Designing a minibinder against S-ribosylhomocysteine lyase

The target was S-ribosylhomocysteine lyase (LuxS) from Clostridium botulinum. The site lay across the face of a beta sheet, its bordering loops and a neighbouring helix, and the binder was a helical protein of 63 residues. Every structure and binding effect described here was inferred by computation, and none was observed experimentally.

Target sequence: MINLEKAGWNCEDVGNIDHRNVKAPYIRMINYNEGENGDVVFSYDLRLTQPNSRYMDTKVLHSLEHFMLVGFQKYFDKKFVSVSPMGCQTGFYLIIINEYNFEIISEKFKKVLEEILEADSVPLSTEITCGQANHHTLKEVKELVGEILKEEKNWKNVM

Starting binder: HDRFEAMIERLLENYSKDIVKAVLKAMLQAADDDDGDFYSFFSDDGDRSSFRDRIRRYLRELS

The two are predicted to dock like this:
């Protein structure tokens, strides 16, 4: 049986939330689904901008998606499933197999963000690798990433 | 090639079929809960409605 509080999560934040009562940025577990063989699929809410107040434009979302795809694939390897922008443009869904310790998720998210600050270009942004190769931004992404990293101590505090 | 197909193939190399089904259901739930546009690195910039249909197709094929 998965013990969410021992893994570092506030159980009150799991599941459905009232978006008016949250404070971005944060890392939140949405839910999980157990397989028959003991493997577990976890869905995470990586909320980056304040719901109902601020949203990322599509260039920022697009470039962040690319950075997170490459970064989370690297740090989670076989456990990584996907990362996808939310339609409301305030965050990303992250799907991971068998990793649910808050500190580990938080540490790897931090590493991905720190690599973005040091990047010279957006990965996979050529006309071969990307459907809209010119629809990217590095400067605005780095500005947002810097804001998110300054709030690291509060990533656990959803509400 | 197709990132969605590559993801499915990679998962099946490392995990059982029931976990891949759980992944597809999680992705479908996120797409449905988002109530509209659902961005994914697996979809083209064009017709996003086909992403849900692709997930449902694979769920049927893995059943």
């Amino acid at each position: 049986m998965i013990n969410l509080e021992k893994a570092g999560w506030n159980c009150e934040d799991v599941g459905n939330i009232d978006h008016r009562n949250v404070k971005a940025p944060y890392i939140r577990m949405i839910n999980y689904n157990e397989g028959e063989n003991g493997d577990v699929v976890f869905s995470y809410d990586l909320r980056l901008t304040q719901p109902n107040s601020r949203y990322m434009d599509t260039k920022v979302l697009h470039s962040l998606e690319h950075f997170m795809l490459v970064g989370f694939q690297k740090y989670f390897d076989k456990k990584f499933v996907s990362v996808s922008p939310m339609g409301c443009q305030t965050g990303f869904y992250l799907i991971i197999i068998n990793e649910y310790n808050f500190e580990i998720i938080s540490e790897k998210f931090k590493k991905v963000l720190e690599e973005i600050l040091e990047a010279d270009s957006v990965p996979l942004s050529t006309e071969i690798t990307c459907g809209q190769a010119n629809h990217h931004t590095l400067k605005e992404v780095k500005e947002l990433v810097g804001e998110i990293l300054k709030e690291e101590k509060n990533w656990k505090n959803v509400m | 090639h197709d990132r969605f197909e590559a993801m499915i193939e990679r998962l099946l190399e490392n995990y059982s079929k029931d976990i891949v089904k759980a992944v597809l259901k999680a992705m479908l739930q996120a797409a449905d809960d988002d109530d509209g546009d659902f961005y994914s690195f697996f979809s083209d910039d064009g017709d996003r409605s086909s992403f849900r249909d692709r997930i449902r197709r694979y769920l049927r094929e893995l059943s």

Each trial made replacements in the incumbent, the best design up to that point. Target residues are labelled as such, and all others belong to the binder.

Trial 1 combined L11Q, F38L, F42V and D45H. L11 had packed on target V81, F38 on target S84 and Y93, and F42 on target S82, while D45 had no steady contact. Following these replacements, the complex was predicted to be far less stable. Q11 hydrogen-bonded to the target F80 backbone, but L38 only grazed the target, and V42 and H45 made no lasting contact. The combined loss of hydrophobic packing probably outweighed the new bond.

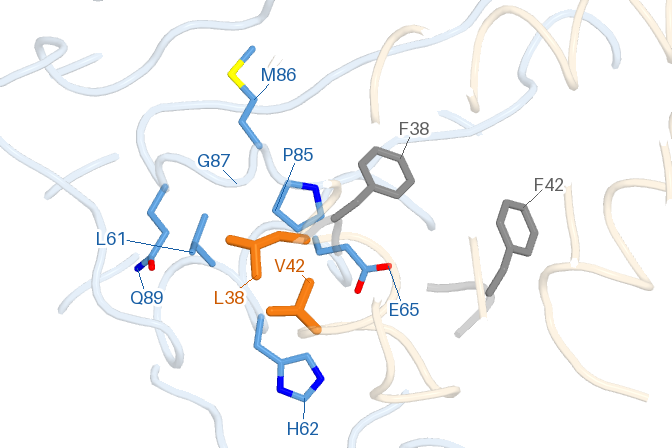
F38L and F42V near target E65, P85 and M86, with old side chains gray, new ones orange and target residues blue. Throughout, dashed lines are the polar contacts of just the one model drawn; the description keeps to bonds found in a majority of the models.

Trial 2 tried Y39F and D45G. Y39 had brushed target S84 and P85, and D45 had been free of the target. As a result of the pair, predicted affinity held. F39 packed on target S84 and G45 stayed uninvolved, so the tyrosine hydroxyl seemed dispensable.

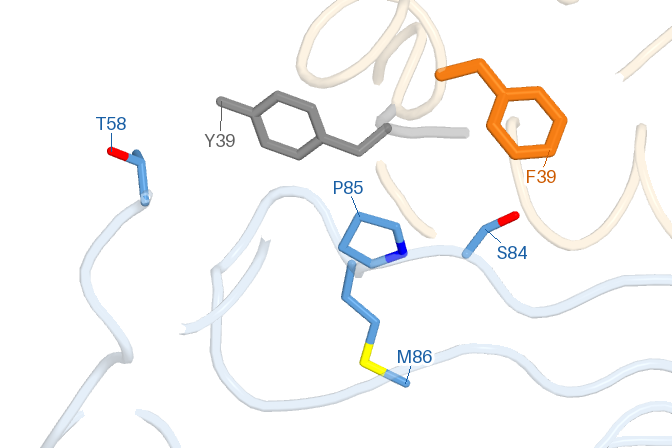
Y39F beside target S84, P85 and M86.

Trial 3 made L11M, V23I, S40H and D45P. L11 had rested on target V81, and V23 on target V41 and V81. S40 had only skimmed the surface, and D45 had no steady partner. When it came to this set, modelled binding got worse. I23 kept valine's partners, but the other new residues had none, and the pose shifted. Losing leucine's packing may have contributed.

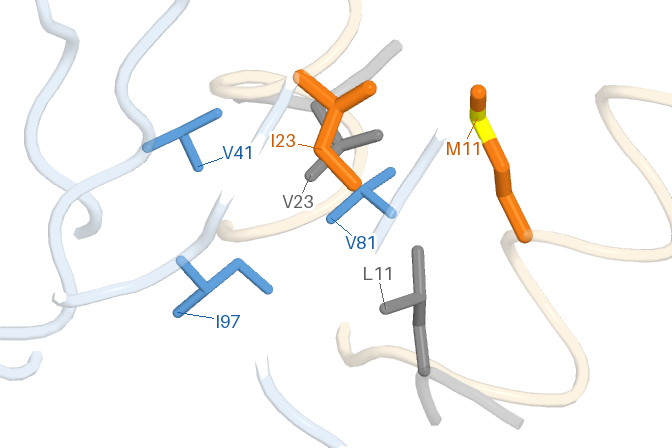
V23I and L11M with target V41, V81 and I97.

Trial 4 brought Y15M, D18L, D34M and S40T. Y15 had packed on target D39, K78 and I97, and D18 on target G35 and E36. Y15, D18 and D34 had hydrogen-bonded to the backbone of target K78, E36 and G87 respectively, D34 also to target Y93, while S40 was marginal. The variant's predicted affinity, set against the incumbent, came out far behind. No reliable pose emerged, so blaming the removal of polar groups remained a guess.

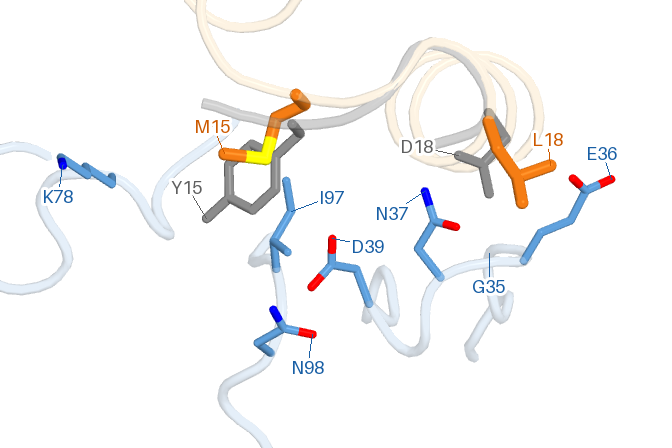
Y15M and D18L, laid onto the earlier pose, near target E36, D39, K78 and I97.

Trial 5 tested S40V, where serine had grazed target E65, S84 and P85. For this variant, computed affinity held steady. V40 found no lasting contact, suggesting that the position contributed little.

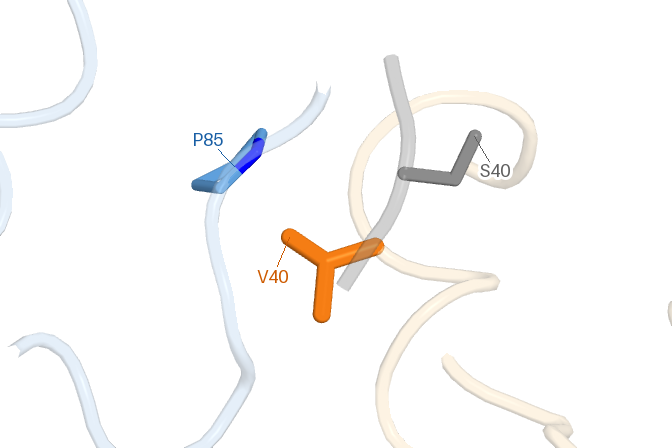
S40V near target P85, with the old binder laid onto the new pose.

Trial 6 paired D18M with F41M. D18 had hydrogen-bonded to the backbone of target E36, despite their like charges, and F41 had packed on target E65 and L69. The thing to know about this pair is that it greatly weakened the predicted interaction. M18 packed on target E36 without the bond, M41 lay on target E65, S82 and V83, and S16 lost its bond to target N37. Weaker anchoring of that target loop was one possible cause.

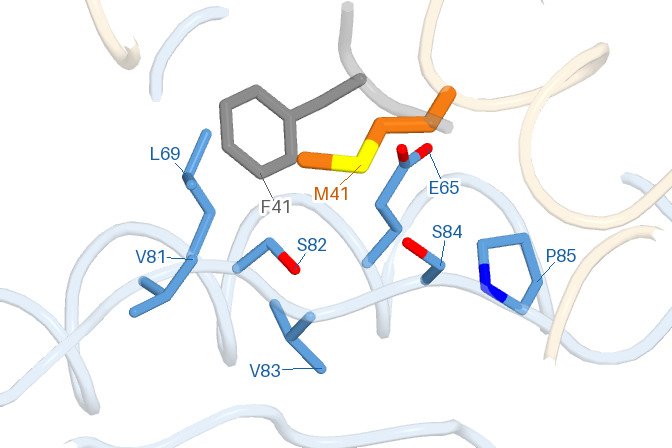
F41M among target E65, L69, S82 and V83.

Trial 7 made A30I in the second helix, where alanine had touched target Y93. Following A30I, the modelled complex was more stable, and this became the incumbent. I30 reached both target Y93 and I95, and Q29 gained a hydrogen bond to target N33, though some contacts around binder positions 15 to 18 lapsed. The larger, branched side chain probably filled hydrophobic space that alanine had left empty.

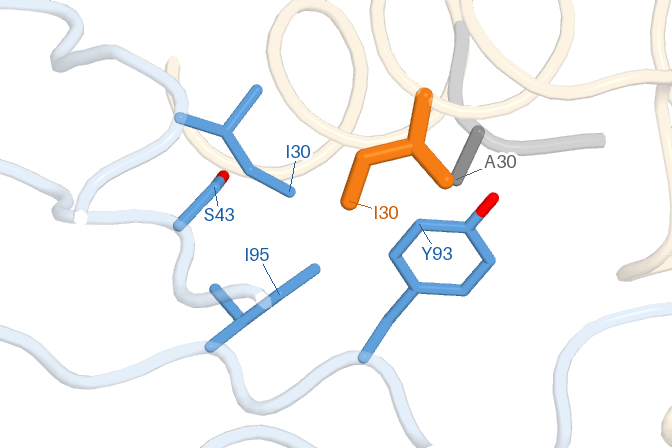
A30I with target I30, S43, Y93 and I95.

Trial 8 combined I19T, D37G, S40E and S43A. I19 had packed on target D39 and I97, D37 had brushed target G87, and the serines had no steady contacts. As a result of these replacements, predicted affinity increased, and all four were carried forward. T19 kept the packing and added hydrogen bonds to target N37 and D39, while S16 regained its bond to target N37. Threonine, with a methyl and a hydroxyl, plausibly suited this partly polar edge. The other new residues had no steady contacts, but none of the four was isolated.

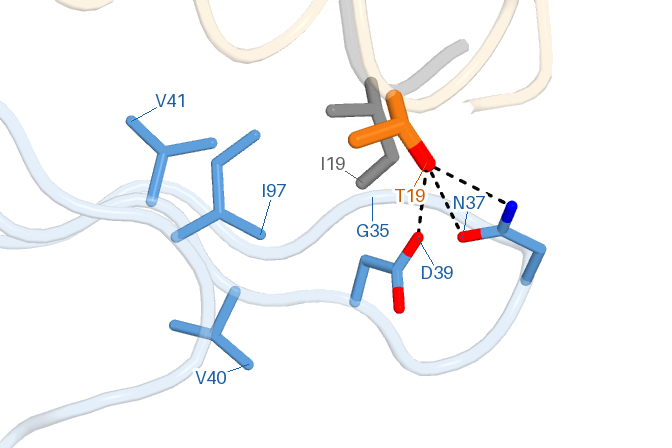
I19T with target N37, D39, V41 and I97.

Trial 9 tried A22V, D35Y, G37L and F38Y. A22 had grazed the sheet, G37 had no partner, and F38 had packed on target S84. D35 had contacted target H19, M86, G87 and C88 and formed a salt bridge with target R47. When it came to this group, predicted binding stayed where it was. Y35 lost those contacts, V22 packed on target N33 and V41, L37 met target Y93, and Y38 stayed on target S84. Either gains offset losses or D35 mattered less than it appeared to.

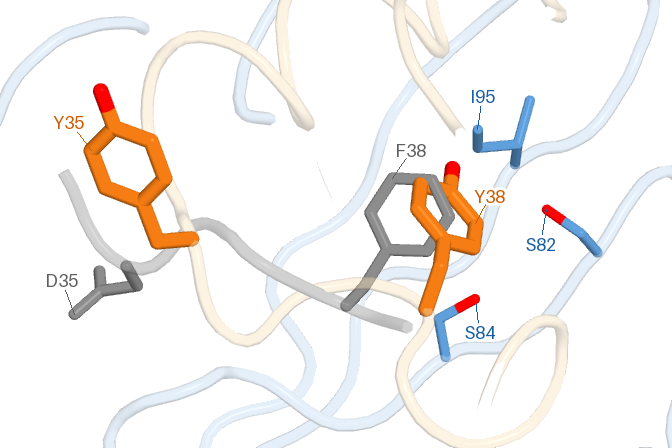
D35Y and F38Y, with target S82, S84 and I95 and the old binder laid onto the new pose.

Trial 10 tested M7L, where methionine had packed on target V81. The variant's computed affinity came out even with the incumbent's. L7 covered the same valine, so either hydrophobic side chain apparently served.

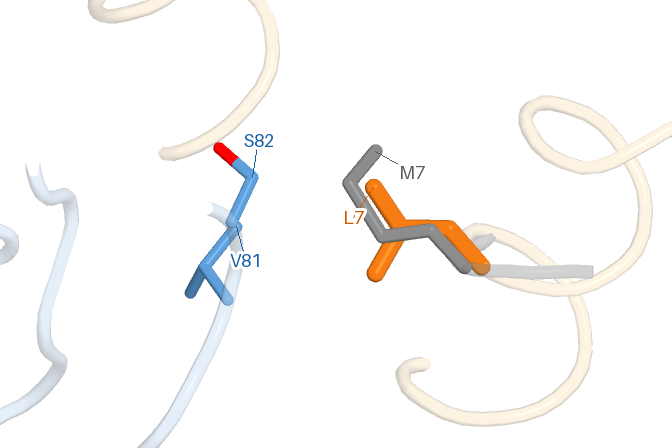
M7L beside target V81 and S82.

Trial 11 paired A22V with F41A. A22 had lightly touched target N33, G35 and V41, and F41 had no steady contact in this incumbent. For this variant, predicted affinity held steady. V22 packed on target N33 and V41, A41 stayed clear, and T19 lost its bond to target N37. The ring at 41 seemed expendable in this background.

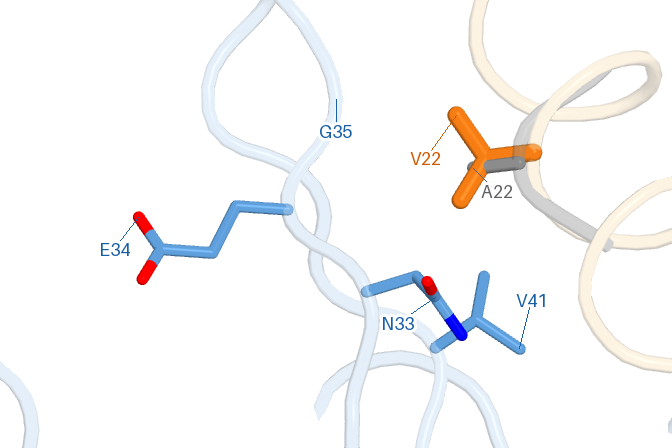
A22V with target N33, E34, G35 and V41.

Trial 12 made A22L, I30L, F42Y and D44N. A22 had skimmed the sheet, I30 had packed on target Y93 and I95, and F42 and D44 had no steady partners. Together they left the modelled interaction essentially unchanged. L22 spread from target N33 to G35 and onto V41, and L30 kept isoleucine's partners while adding target I30 and S43. Y42 barely reached the target and N44 stayed away. Leucine evidently could fill the same role at 30.

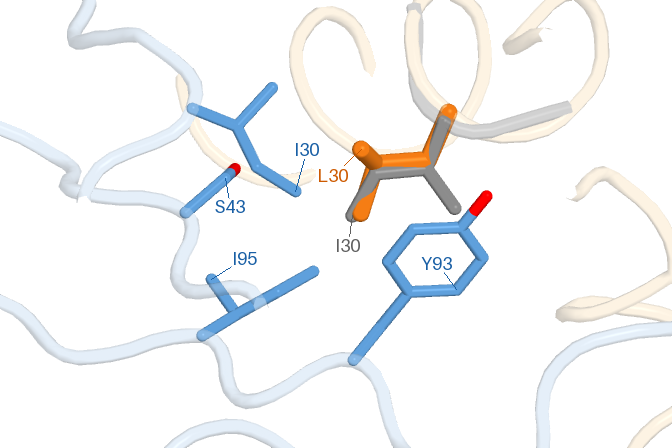
I30L against target I30, S43, Y93 and I95.

Trial 13 tested Y39N, at a tyrosine then lacking steady contact. Following Y39N, the complex was predicted to be about equally stable. N39 only brushed target P85 and G87, consistent with a peripheral position.

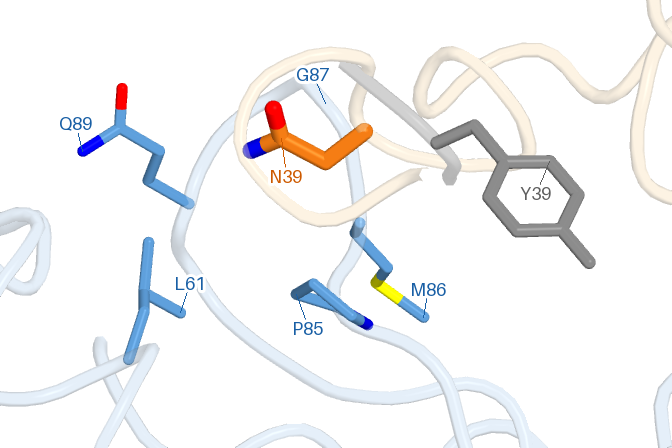
Y39N near target P85, M86 and G87.

Trial 14 combined T19I, A22Y, A26R and D35E. T19 had hydrogen-bonded to target N37 and D39, both alanines had grazed the sheet, and D35 had held its network around target H19 and R47. As a result of these replacements, expected affinity decreased. The pose shifted, I19 packed without hydrogen bonds, and E35 lost the network. Y22 lay on target N33 and V41, and R26 bonded to target S43. Lost threonine bonds or added bulk could have been responsible.

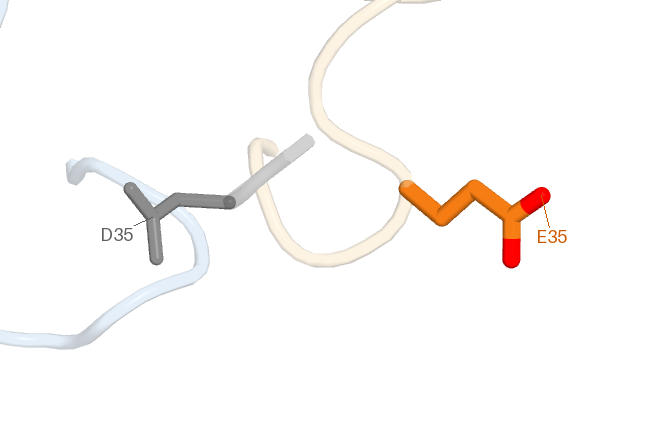
D35E, with the old binder laid onto the new pose and no target residue close enough to draw.

Trial 15 tested A22V alone, replacing the alanine that grazed target N33, G35 and V41. Here, predicted binding stayed where it was. V22 again packed on target N33 and V41, apparently too modest an addition to matter.

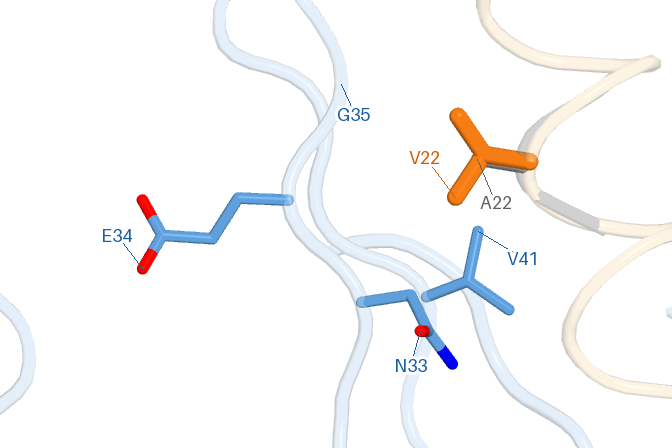
A22V beside target N33, G35 and V41.

Trial 16 paired G36D with Y39N. The G36 backbone had hydrogen-bonded to target G87 and Y93, while Y39 had no steady contact. The variant's predicted affinity came out ahead, and it became the incumbent. Neither new residue held a contact, but D34 bonded to target G87 and Y93 as D33 let go of target Y93. Since Y39N alone had been neutral, G36D, by itself or with N39, may have rearranged the binder loop by removing a flexible glycine.

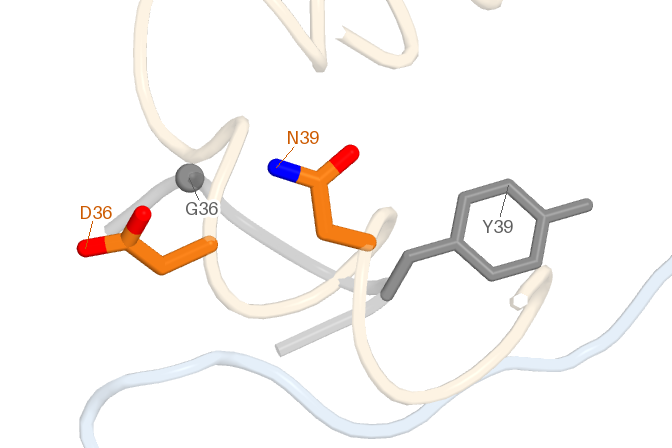
G36D and Y39N, with the old binder laid onto the new pose and no target residue close enough to draw.

Trial 17 tested L11F, where leucine had packed on target V81. For this variant, computed affinity declined. F11 touched target F80, V81 and I97, but R10 lost its hydrogen bonds to the backbone of target F80 and V81. The ring may have been too bulky to let R10 sit against the strand.

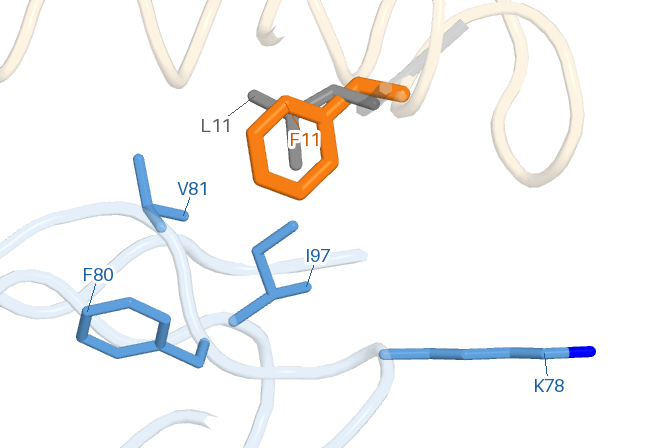
L11F among target K78, F80, V81 and I97.

Trial 18 paired T19H with K25L. T19 had bonded to target N37 and D39 and packed on target D39 and I97, while K25 had brushed target N33. This pair greatly weakened the predicted interaction. H19 merely packed on target N37, L25 had no steady contact, and S16 and Q29 lost hydrogen bonds to target N37 and N33. Histidine probably fitted threonine's niche poorly, although K25L could have contributed.

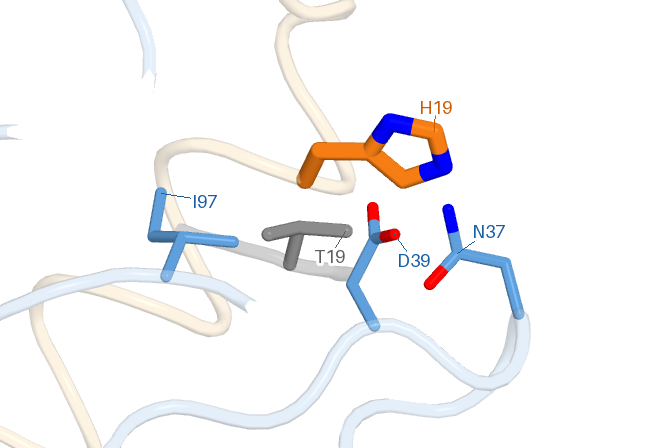
T19H with target N37, D39 and I97.

The best design came from trial 16 and carried I19T, A30I, G36D, D37G, Y39N, S40E and S43A. It was predicted to bind far better than the start, with a confidently modelled interface.

Final binder: HDRFEAMIERLLENYSKDTVKAVLKAMLQIADDDDDGFNEFFADDGDRSSFRDRIRRYLRELS

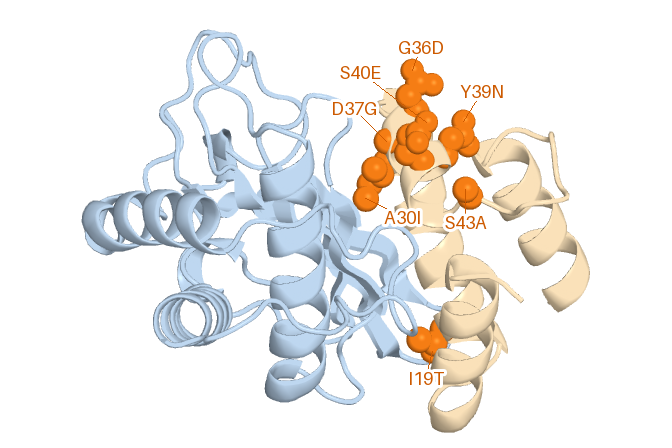
The final complex, with the target pale blue, the binder pale orange and side chains differing from the start as orange spheres.

Overall, the predictions favored medium-sized hydrophobic side chains on the sheet: methionine or leucine at 7 and leucine at 11 over target V81, valine at 23 over target V41, V81 and I97, and isoleucine or leucine at 30 over target Y93 and I95. Around that core they favored hydrogen bonding, from R10 and Y15 to the target backbone, S16 to target N37, T19 to target N37 and D39, Q29 to target N31 and N33, and D34 to target G87 and Y93. F38 and F41 added packing, though both could be replaced in some backgrounds.

The predictions argued against an aromatic ring at 11 and, less firmly because other replacements came along, against losing threonine at 19 or putting hydrophobic residues at 15, 18 and 34. Extra packing at 22 brought no predicted gain.